Client: The target is a PqqD family protein from Chamaesiphon: MLILTQKVAVKKDILVQDMGGELVLLNLASEEYFGLDDIGNVMWSCLKESDSLQSAYDRLLERFDVSPEVLKQDFLNLVAQFVEHDLVEVTNP

The starting nanobody, numbered sequentially along its chain, is: QVQLQESGGGLVQAGGSLRLSCAASGSISDIARSGWYRQAPGKEREFVAAIYKGGLTGYADSVKGRFTISRDNAKNTVYLQMNSLKPEDTAVYYCAVRYTLLLPDDYWGQGTQVTVSS

Structure prediction before any mutation:
């Protein structure tokens, strides 16, 4: 279970390409491809700029006009999928 | 497995409104993302709007402020409220759902025609 106090880092071997409104991520280590829509792209960008899930979440709150509870639920769900597919590493402080 | 059926399309004058519905044959509460796409004749299918499981929404720039996506889990239905319609919105509109956020959409509807006359 992910919590906002955890540290986060985007993996270094991830190639990113814009493909007509969706983002394609290539994990060079696993050779797997993944797709993100515009919402996912904003979340990915905030993760790249942040050292913790809390910092990324705080940046996302400035970008989305949505309740904090809704944003947190959707954000942490996406981060869990990034971790599952080796796109992001999450560690305890 | 889920089956999707769109409805609510039709002919409308510019400036008018339509509400599209996408009825699912099963529960949509566990679907990670539901979305609307459209395809005009001779053009590629393009993204219109999406809603994530938790309620977060996103829109193509061309429809922001005019279209609203929503869903009703009890009715297993996703909606697209389209206001201030323009002739450029004329297209076949498709509903699609995705069980994971990182993989392509798993299931697509058959589409519903929207025609906006000037």
């Amino acid at each position: 279970m992910l919590i906002l106090t955890q540290k986060v880092a985007v993996k270094k071997d991830i190639l990113v390409q814009d493909m007509g409104g969706e983002l394609v991520l290539l994990n060079l280590a696993s050779e797997e491809y993944f797709g993100l829509d515009d919402i996912g792209n904003v979340m990915w960008s905030c993760l790249k700029e942040s050292d913790s899930l809390q910092s990324a979440y705080d940046r996302l709150l400035e970008r989305f006009d949505v309740s904090p509870e809704v944003l947190k639920q959707d954000f942490l769900n996406l981060v869990a999928q990034f971790v599952e597919h080796d796109l992001v590493e999450v560690t305890n402080p | 497995q889920v089956q999707l059926q769109e409805s609510g399309g039709g002919l409308v004058q510019a400036g008018g409104s339509l509400r599209l519905s996408c009825a699912a044959s099963g529960s949509i509460s566990d679907i990670a993302r539901s979305g609307w796409y459209r395809q005009a004749p001779g053009k590629e299918r393009e993204f219109v709007a999406a809603i994530y499981k938790g309620g977060l929404t996103g829109y193509a720039d061309s429809v922001k402020g005019r279209f609203t996506i929503s869903r009703d889990n009890a009715k297993n239905t996703v909606y697209l409220q389209m206001n201030s319609l323009k002739p450029e919105d004329t297209a076949v509109y498709y509903c699609a759902v995705r069980y994971t956020l990182l993989l392509p959409d798993d299931y697509w509807g058959q589409g519903t025609q929207v025609t906006v006359s000037s």

Consultant: All structures and binding changes here are computed predictions, not measurements.

Client: The first candidate combines Y59H and L102Y. In the binder's CDR2, Tyr59 grazes target Asp38. In CDR3, Leu102 packs against target Phe34, Leu36, Gln81, Phe82 and His85, and pairs its backbone with Gly35. What happens?

Consultant: Predicted affinity falls sharply, and no reliable pose emerges. Tyrosine may be too bulky for that largely hydrophobic pocket, though the substitutions cannot be judged separately.

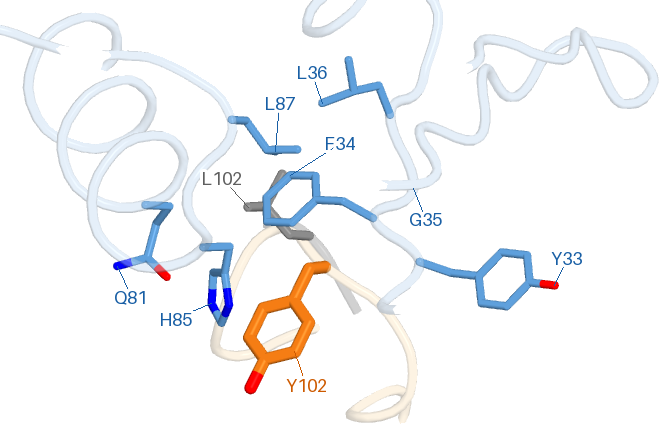
L102Y near target Phe34, Leu36 and His85, with the old side chain gray, the new one orange and target residues blue. Dashes in these pictures mark polar contacts in a single prediction; a bond that most other predictions lack is treated as absent in the text.

Client: What about G54S with L56D? Both CDR2 residues hydrogen-bond to target Asp74 through their backbones, and Leu56 also rests on target Ile39, Phe64, Val66 and Leu71.

Consultant: The pair is predicted to weaken binding greatly, leaving the pose uncertain. Aspartate would bring charge into a greasy patch beside an acid, but serine could also be responsible.

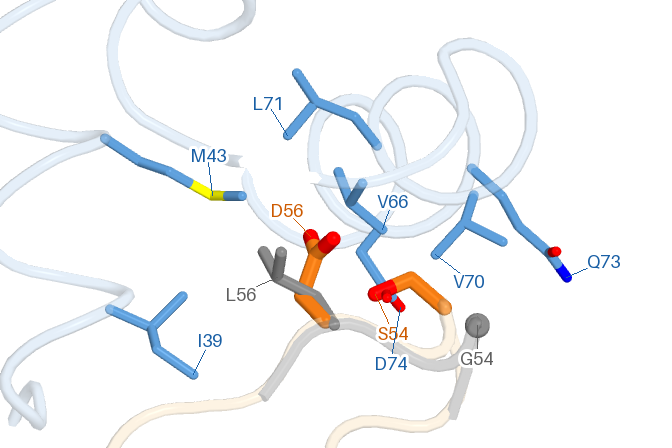
L56D and G54S overlaid on the parent's pose, near target Ile39, Leu71 and Asp74.

Client: And G54S alone, at that backbone contact with target Asp74?

Consultant: It is expected to hurt badly by itself, with no dependable pose. The loop may need glycine's backbone freedom, or lack room for a side chain.

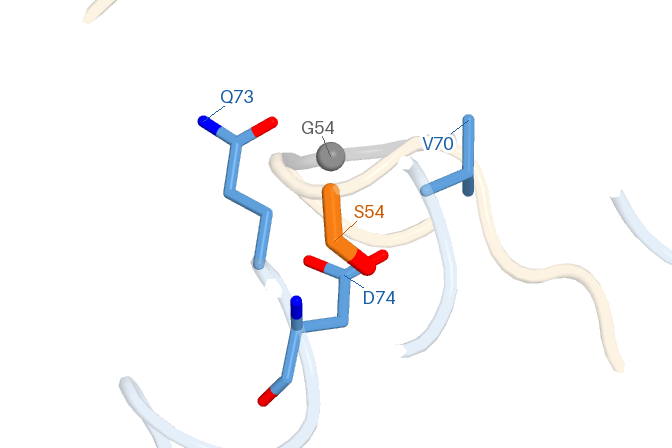
G54S overlaid on the parent's pose, near target Val70, Gln73 and Asp74.

Client: Next is Y52F in CDR2. Tyr52 packs against target Asp37, Ile39 and Asp74, and hydrogen-bonds to Asp37 and the Gly40 backbone.

Consultant: This is predicted to be strongly deleterious, and the binder cannot be placed with confidence. Only the hydroxyl is removed, so its hydrogen bonding probably matters.

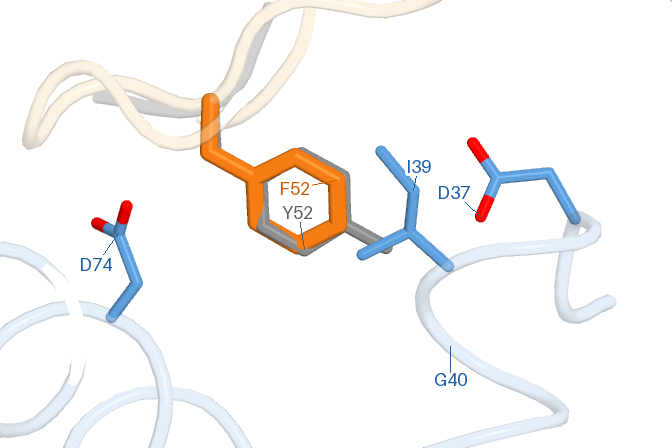
Y52F near target Asp37, Ile39 and Gly40.

Client: How does L102E fare, replacing the leucine between target Phe34 and Phe82?

Consultant: Predicted affinity falls steeply, with no trustworthy pose. Burying a carboxylate among those nonpolar side chains is probably too costly.

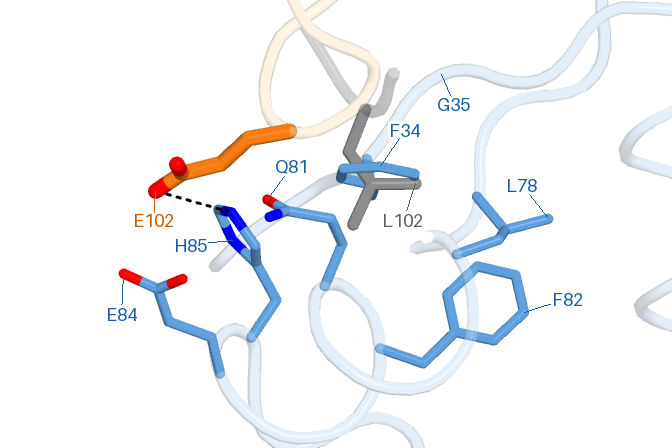
L102E near target Phe34, Phe82 and His85.

Client: In CDR3, Thr100 only brushes target Gln81. What does T100L do?

Consultant: It is predicted to be about neutral, so the parent stays. Leu100 is just as peripheral, which may explain the indifference, although binder Leu101 loses its packing on Gln81.

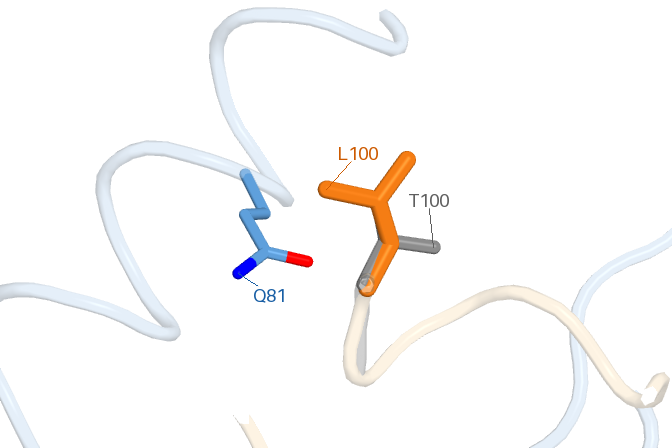
T100L near target Gln81.

Client: What about G54L, replacing the glycine whose backbone binds target Asp74?

Consultant: Leucine is expected to hurt severely, and no credible pose results. As with serine, the likely problem is having a side chain there at all.

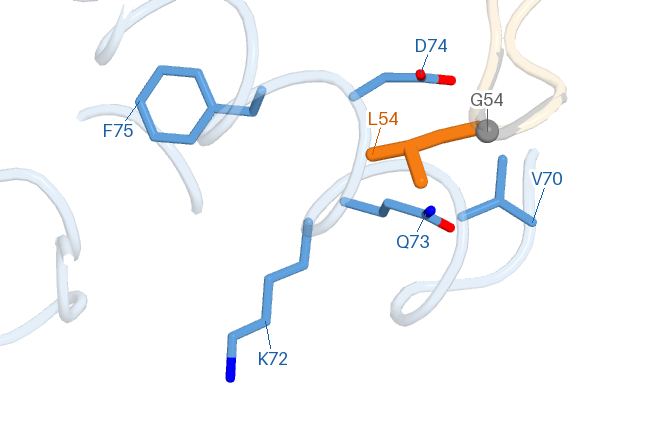
G54L overlaid on the parent's pose, near target Val70, Gln73 and Asp74.

Client: Suppose G54N comes with G58W. Gly54 has its bond to target Asp74, while Gly58, also in CDR2, makes only glancing contact with target Ile39.

Consultant: Together they are predicted to weaken binding drastically, with the pose unresolved. Losing Gly54 could account for that, so little can be said about tryptophan.

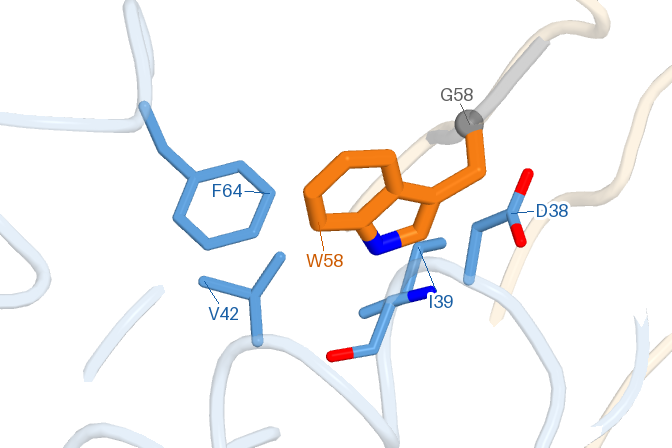
G58W overlaid on the parent's pose, near target Asp38, Ile39 and Phe64.

Client: And G54E with G55R? Both glycines offer backbone hydrogen bonds to target Asp74.

Consultant: Again predicted affinity falls a long way, without a convincing pose. Glutamate may disturb the loop and repel Asp74; arginine's own effect is unknown.

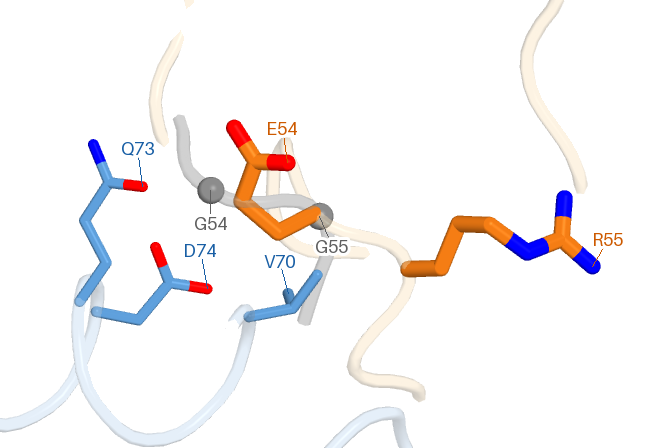
G54E and G55R near target Val70, Gln73 and Asp74.

Client: The next candidate pairs G58P with L102I. Gly58 skims target Ile39, and Leu102 fills the pocket by target Phe34 and Phe82.

Consultant: Predicted affinity rises, and this becomes the parent. Pro58 packs on Ile39, while Ile102 keeps leucine's contacts. Binder Leu56 gains target Val70 but loses Phe64. Binder Tyr52 loses its bond to Gly40, and Arg33 in CDR1 its packing on Asp37. Better nonpolar fit may explain the gain, but neither substitution can take sole credit.

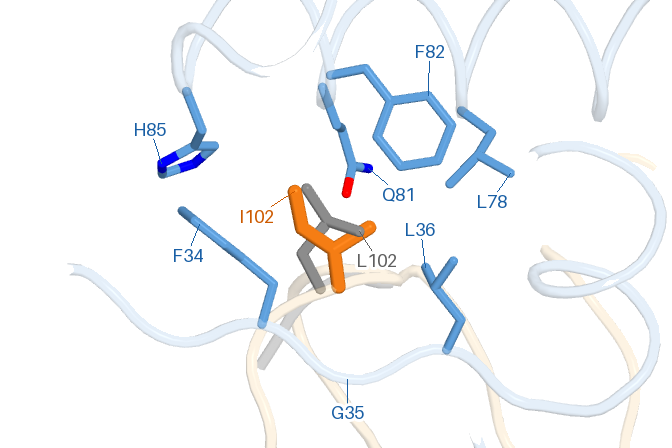
L102I near target Phe34, Leu36 and Phe82.

Client: On that parent, what does Y52R do? Tyr52 still hydrogen-bonds to target Asp37 and packs against it, Ile39 and Asp74.

Consultant: It is predicted to weaken binding. Arg52 forms salt bridges with both aspartates, but binder Gly54 and Gly55 lose their bonds to Asp74, and Leu56 leaves target Leu71. The charge pairing apparently fails to repay the disturbance to the loop.

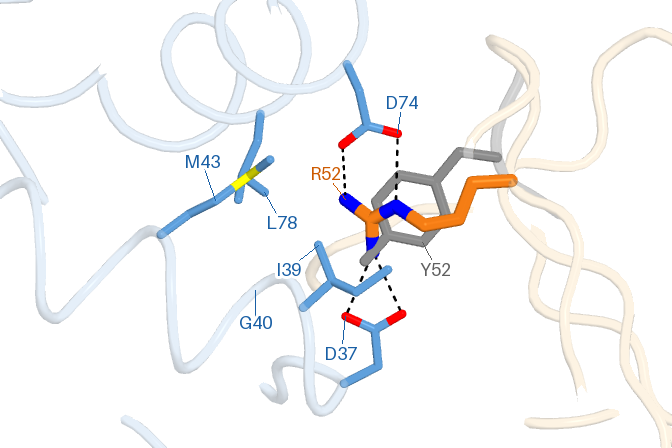
Y52R near target Asp37, Ile39 and Asp74.

Client: What if Y52R is joined by P58S, replacing the proline resting on target Ile39?

Consultant: Predicted affinity is essentially unchanged, and the parent stays. Arg52 makes the same salt bridges, and the glycines again lose Asp74. Ser58 keeps the Ile39 packing and hydrogen-bonds to target Asp38, while binder Arg98 gains a bond to the target's Gly35 backbone. Serine seems to offset arginine's cost.

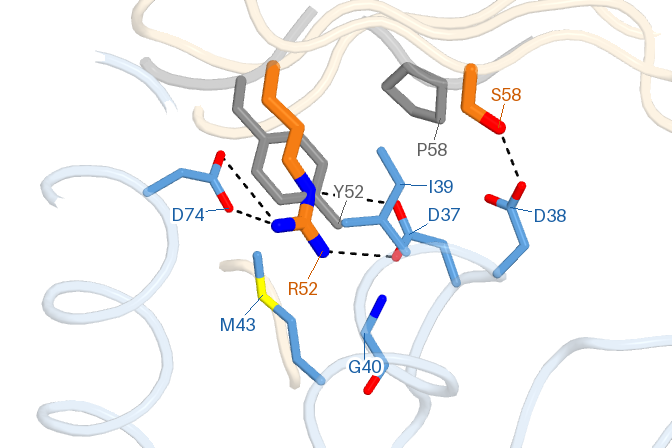
Y52R and P58S near target Asp37, Asp38 and Asp74.

Client: How does G54L fare in this parent, where Gly54 still binds target Asp74?

Consultant: It is predicted to be highly deleterious here too, with no reliable placement. The apparent need for glycine persists.

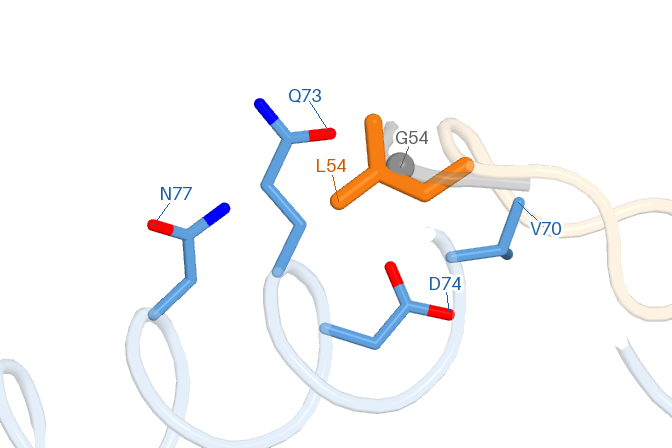
G54L near target Val70, Gln73 and Asp74.

Client: And P58S alone, at the proline's contact with target Ile39?

Consultant: That is predicted to strengthen binding greatly, making it the new parent. Ser58 hydrogen-bonds to target Asp38 while still packing on Ile39, and binder Leu56 regains Phe64. A small hydroxyl-bearing side chain seems to suit this spot, where an acid adjoins a hydrophobic residue.

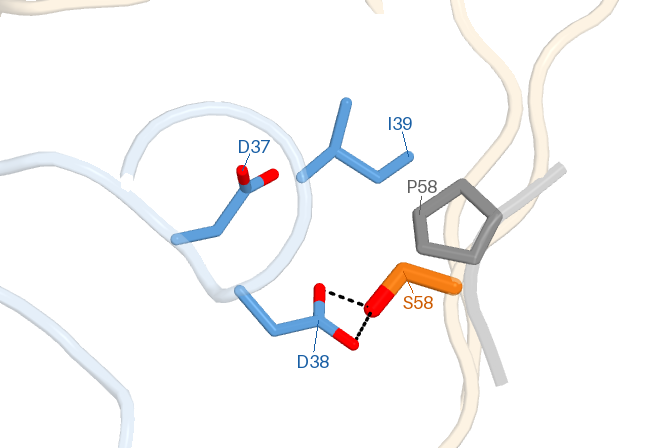
P58S near target Asp37, Asp38 and Ile39.

Client: Consider K53R with L56E in CDR2. Lys53 lightly touches target Gln73 and Asp74. Leu56 covers target Ile39, Phe64, Val66, Val70 and Leu71, and also meets Asp74.

Consultant: Predicted affinity falls dramatically, and the pose is uncertain. Glutamate on that hydrophobic patch is the likelier cause, since K53R is conservative and peripheral, but neither is isolated.

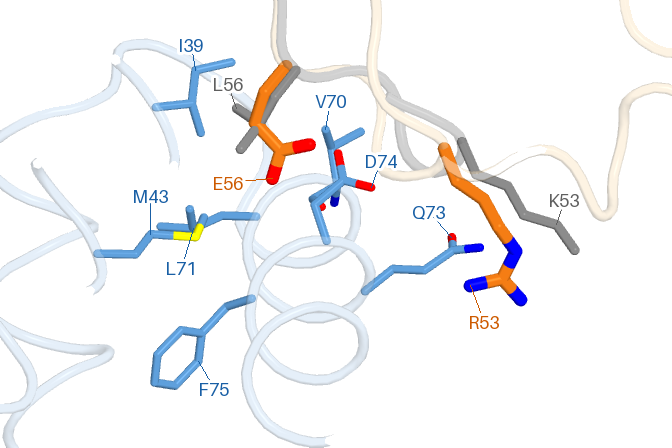
L56E and K53R overlaid on the parent's pose, near target Ile39, Leu71 and Asp74.

Client: What about Y52I with I102V? Tyr52 bonds to target Asp37, and Ile102 occupies the pocket by target Phe34 and Phe82.

Consultant: They are expected to hurt greatly, with no well-defined pose. Isoleucine cannot replace the hydroxyl's bond, and valine may underfill the pocket; either could contribute.

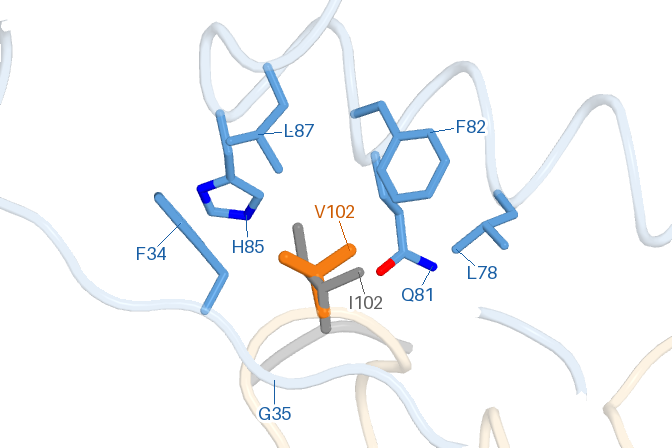
I102V near target Phe34, Phe82 and His85.

Client: And I102H? Ile102 touches target Phe34, Leu36, Gln81, Phe82 and His85, and pairs backbones with Gly35.

Consultant: Histidine is predicted to weaken binding substantially. It retains only Phe34 and loses the backbone pairing, while binder Leu103 shifts from Phe34 to Gly35. A flat, polar ring probably fits this pocket poorly.

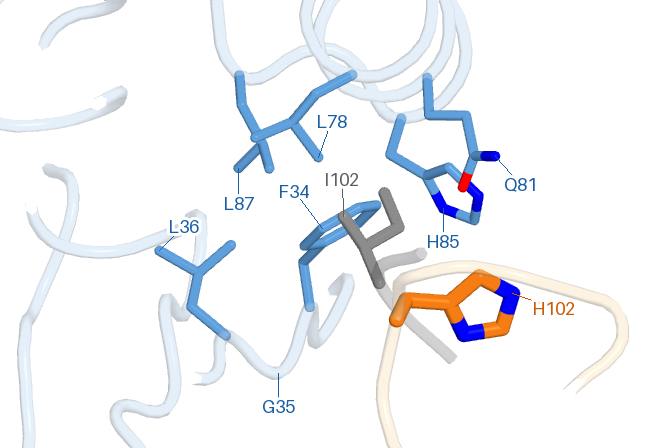
I102H near target Phe34, Gly35 and His85.

Client: What happens with Y52N and I102L, changing the residues at target Asp37 and in the Phe34 pocket?

Consultant: Predicted affinity falls heavily, with no secure pose. Leucine fits the pocket in the starting design, so suspicion rests on asparagine, perhaps too short to replace tyrosine, though it is not isolated.

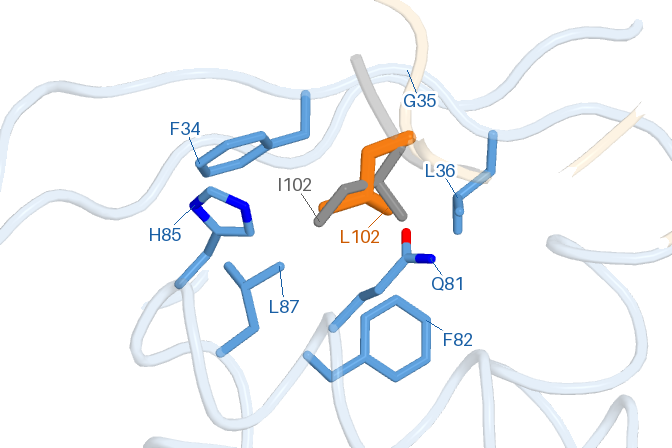
I102L near target Phe34, Leu36 and Phe82.

Client: Which design is best overall?

Consultant: The one carrying G58S and L102I relative to the start, with a confidently modelled interface and much stronger predicted binding: QVQLQESGGGLVQAGGSLRLSCAASGSISDIARSGWYRQAPGKEREFVAAIYKGGLTSYADSVKGRFTISRDNAKNTVYLQMNSLKPEDTAVYYCAVRYTLILPDDYWGQGTQVTVSS

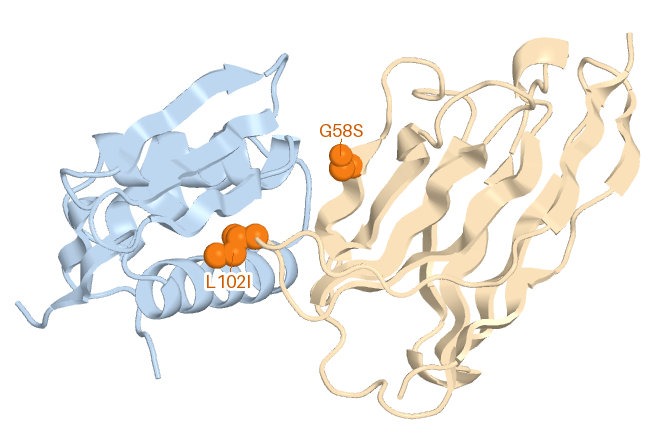
The final complex, with the target pale blue, the binder pale orange and side chains that differ from the start as orange spheres.

Client: So what does this target want from a binder?

Consultant: The predictions favor hydrophobic anchors with well-placed hydrogen bonds between them. Binder Leu56 covers the patch around target Ile39, Phe64 and Leu71. Isoleucine or leucine at binder position 102 fills the pocket by target Phe34 and Phe82, flanked by the binder's Leu101 and Leu103.

For the target's acids, they favor the binder's Tyr52 and Arg33 at Asp37, Ser58 at Asp38, and the backbones of Gly54, Gly55 and Leu56 at Asp74. They argue against replacing Gly54 or Tyr52, even when new salt bridges form, and against glutamate or histidine at position 102. Acids at position 56 also look unfavorable, though they appear only alongside other substitutions.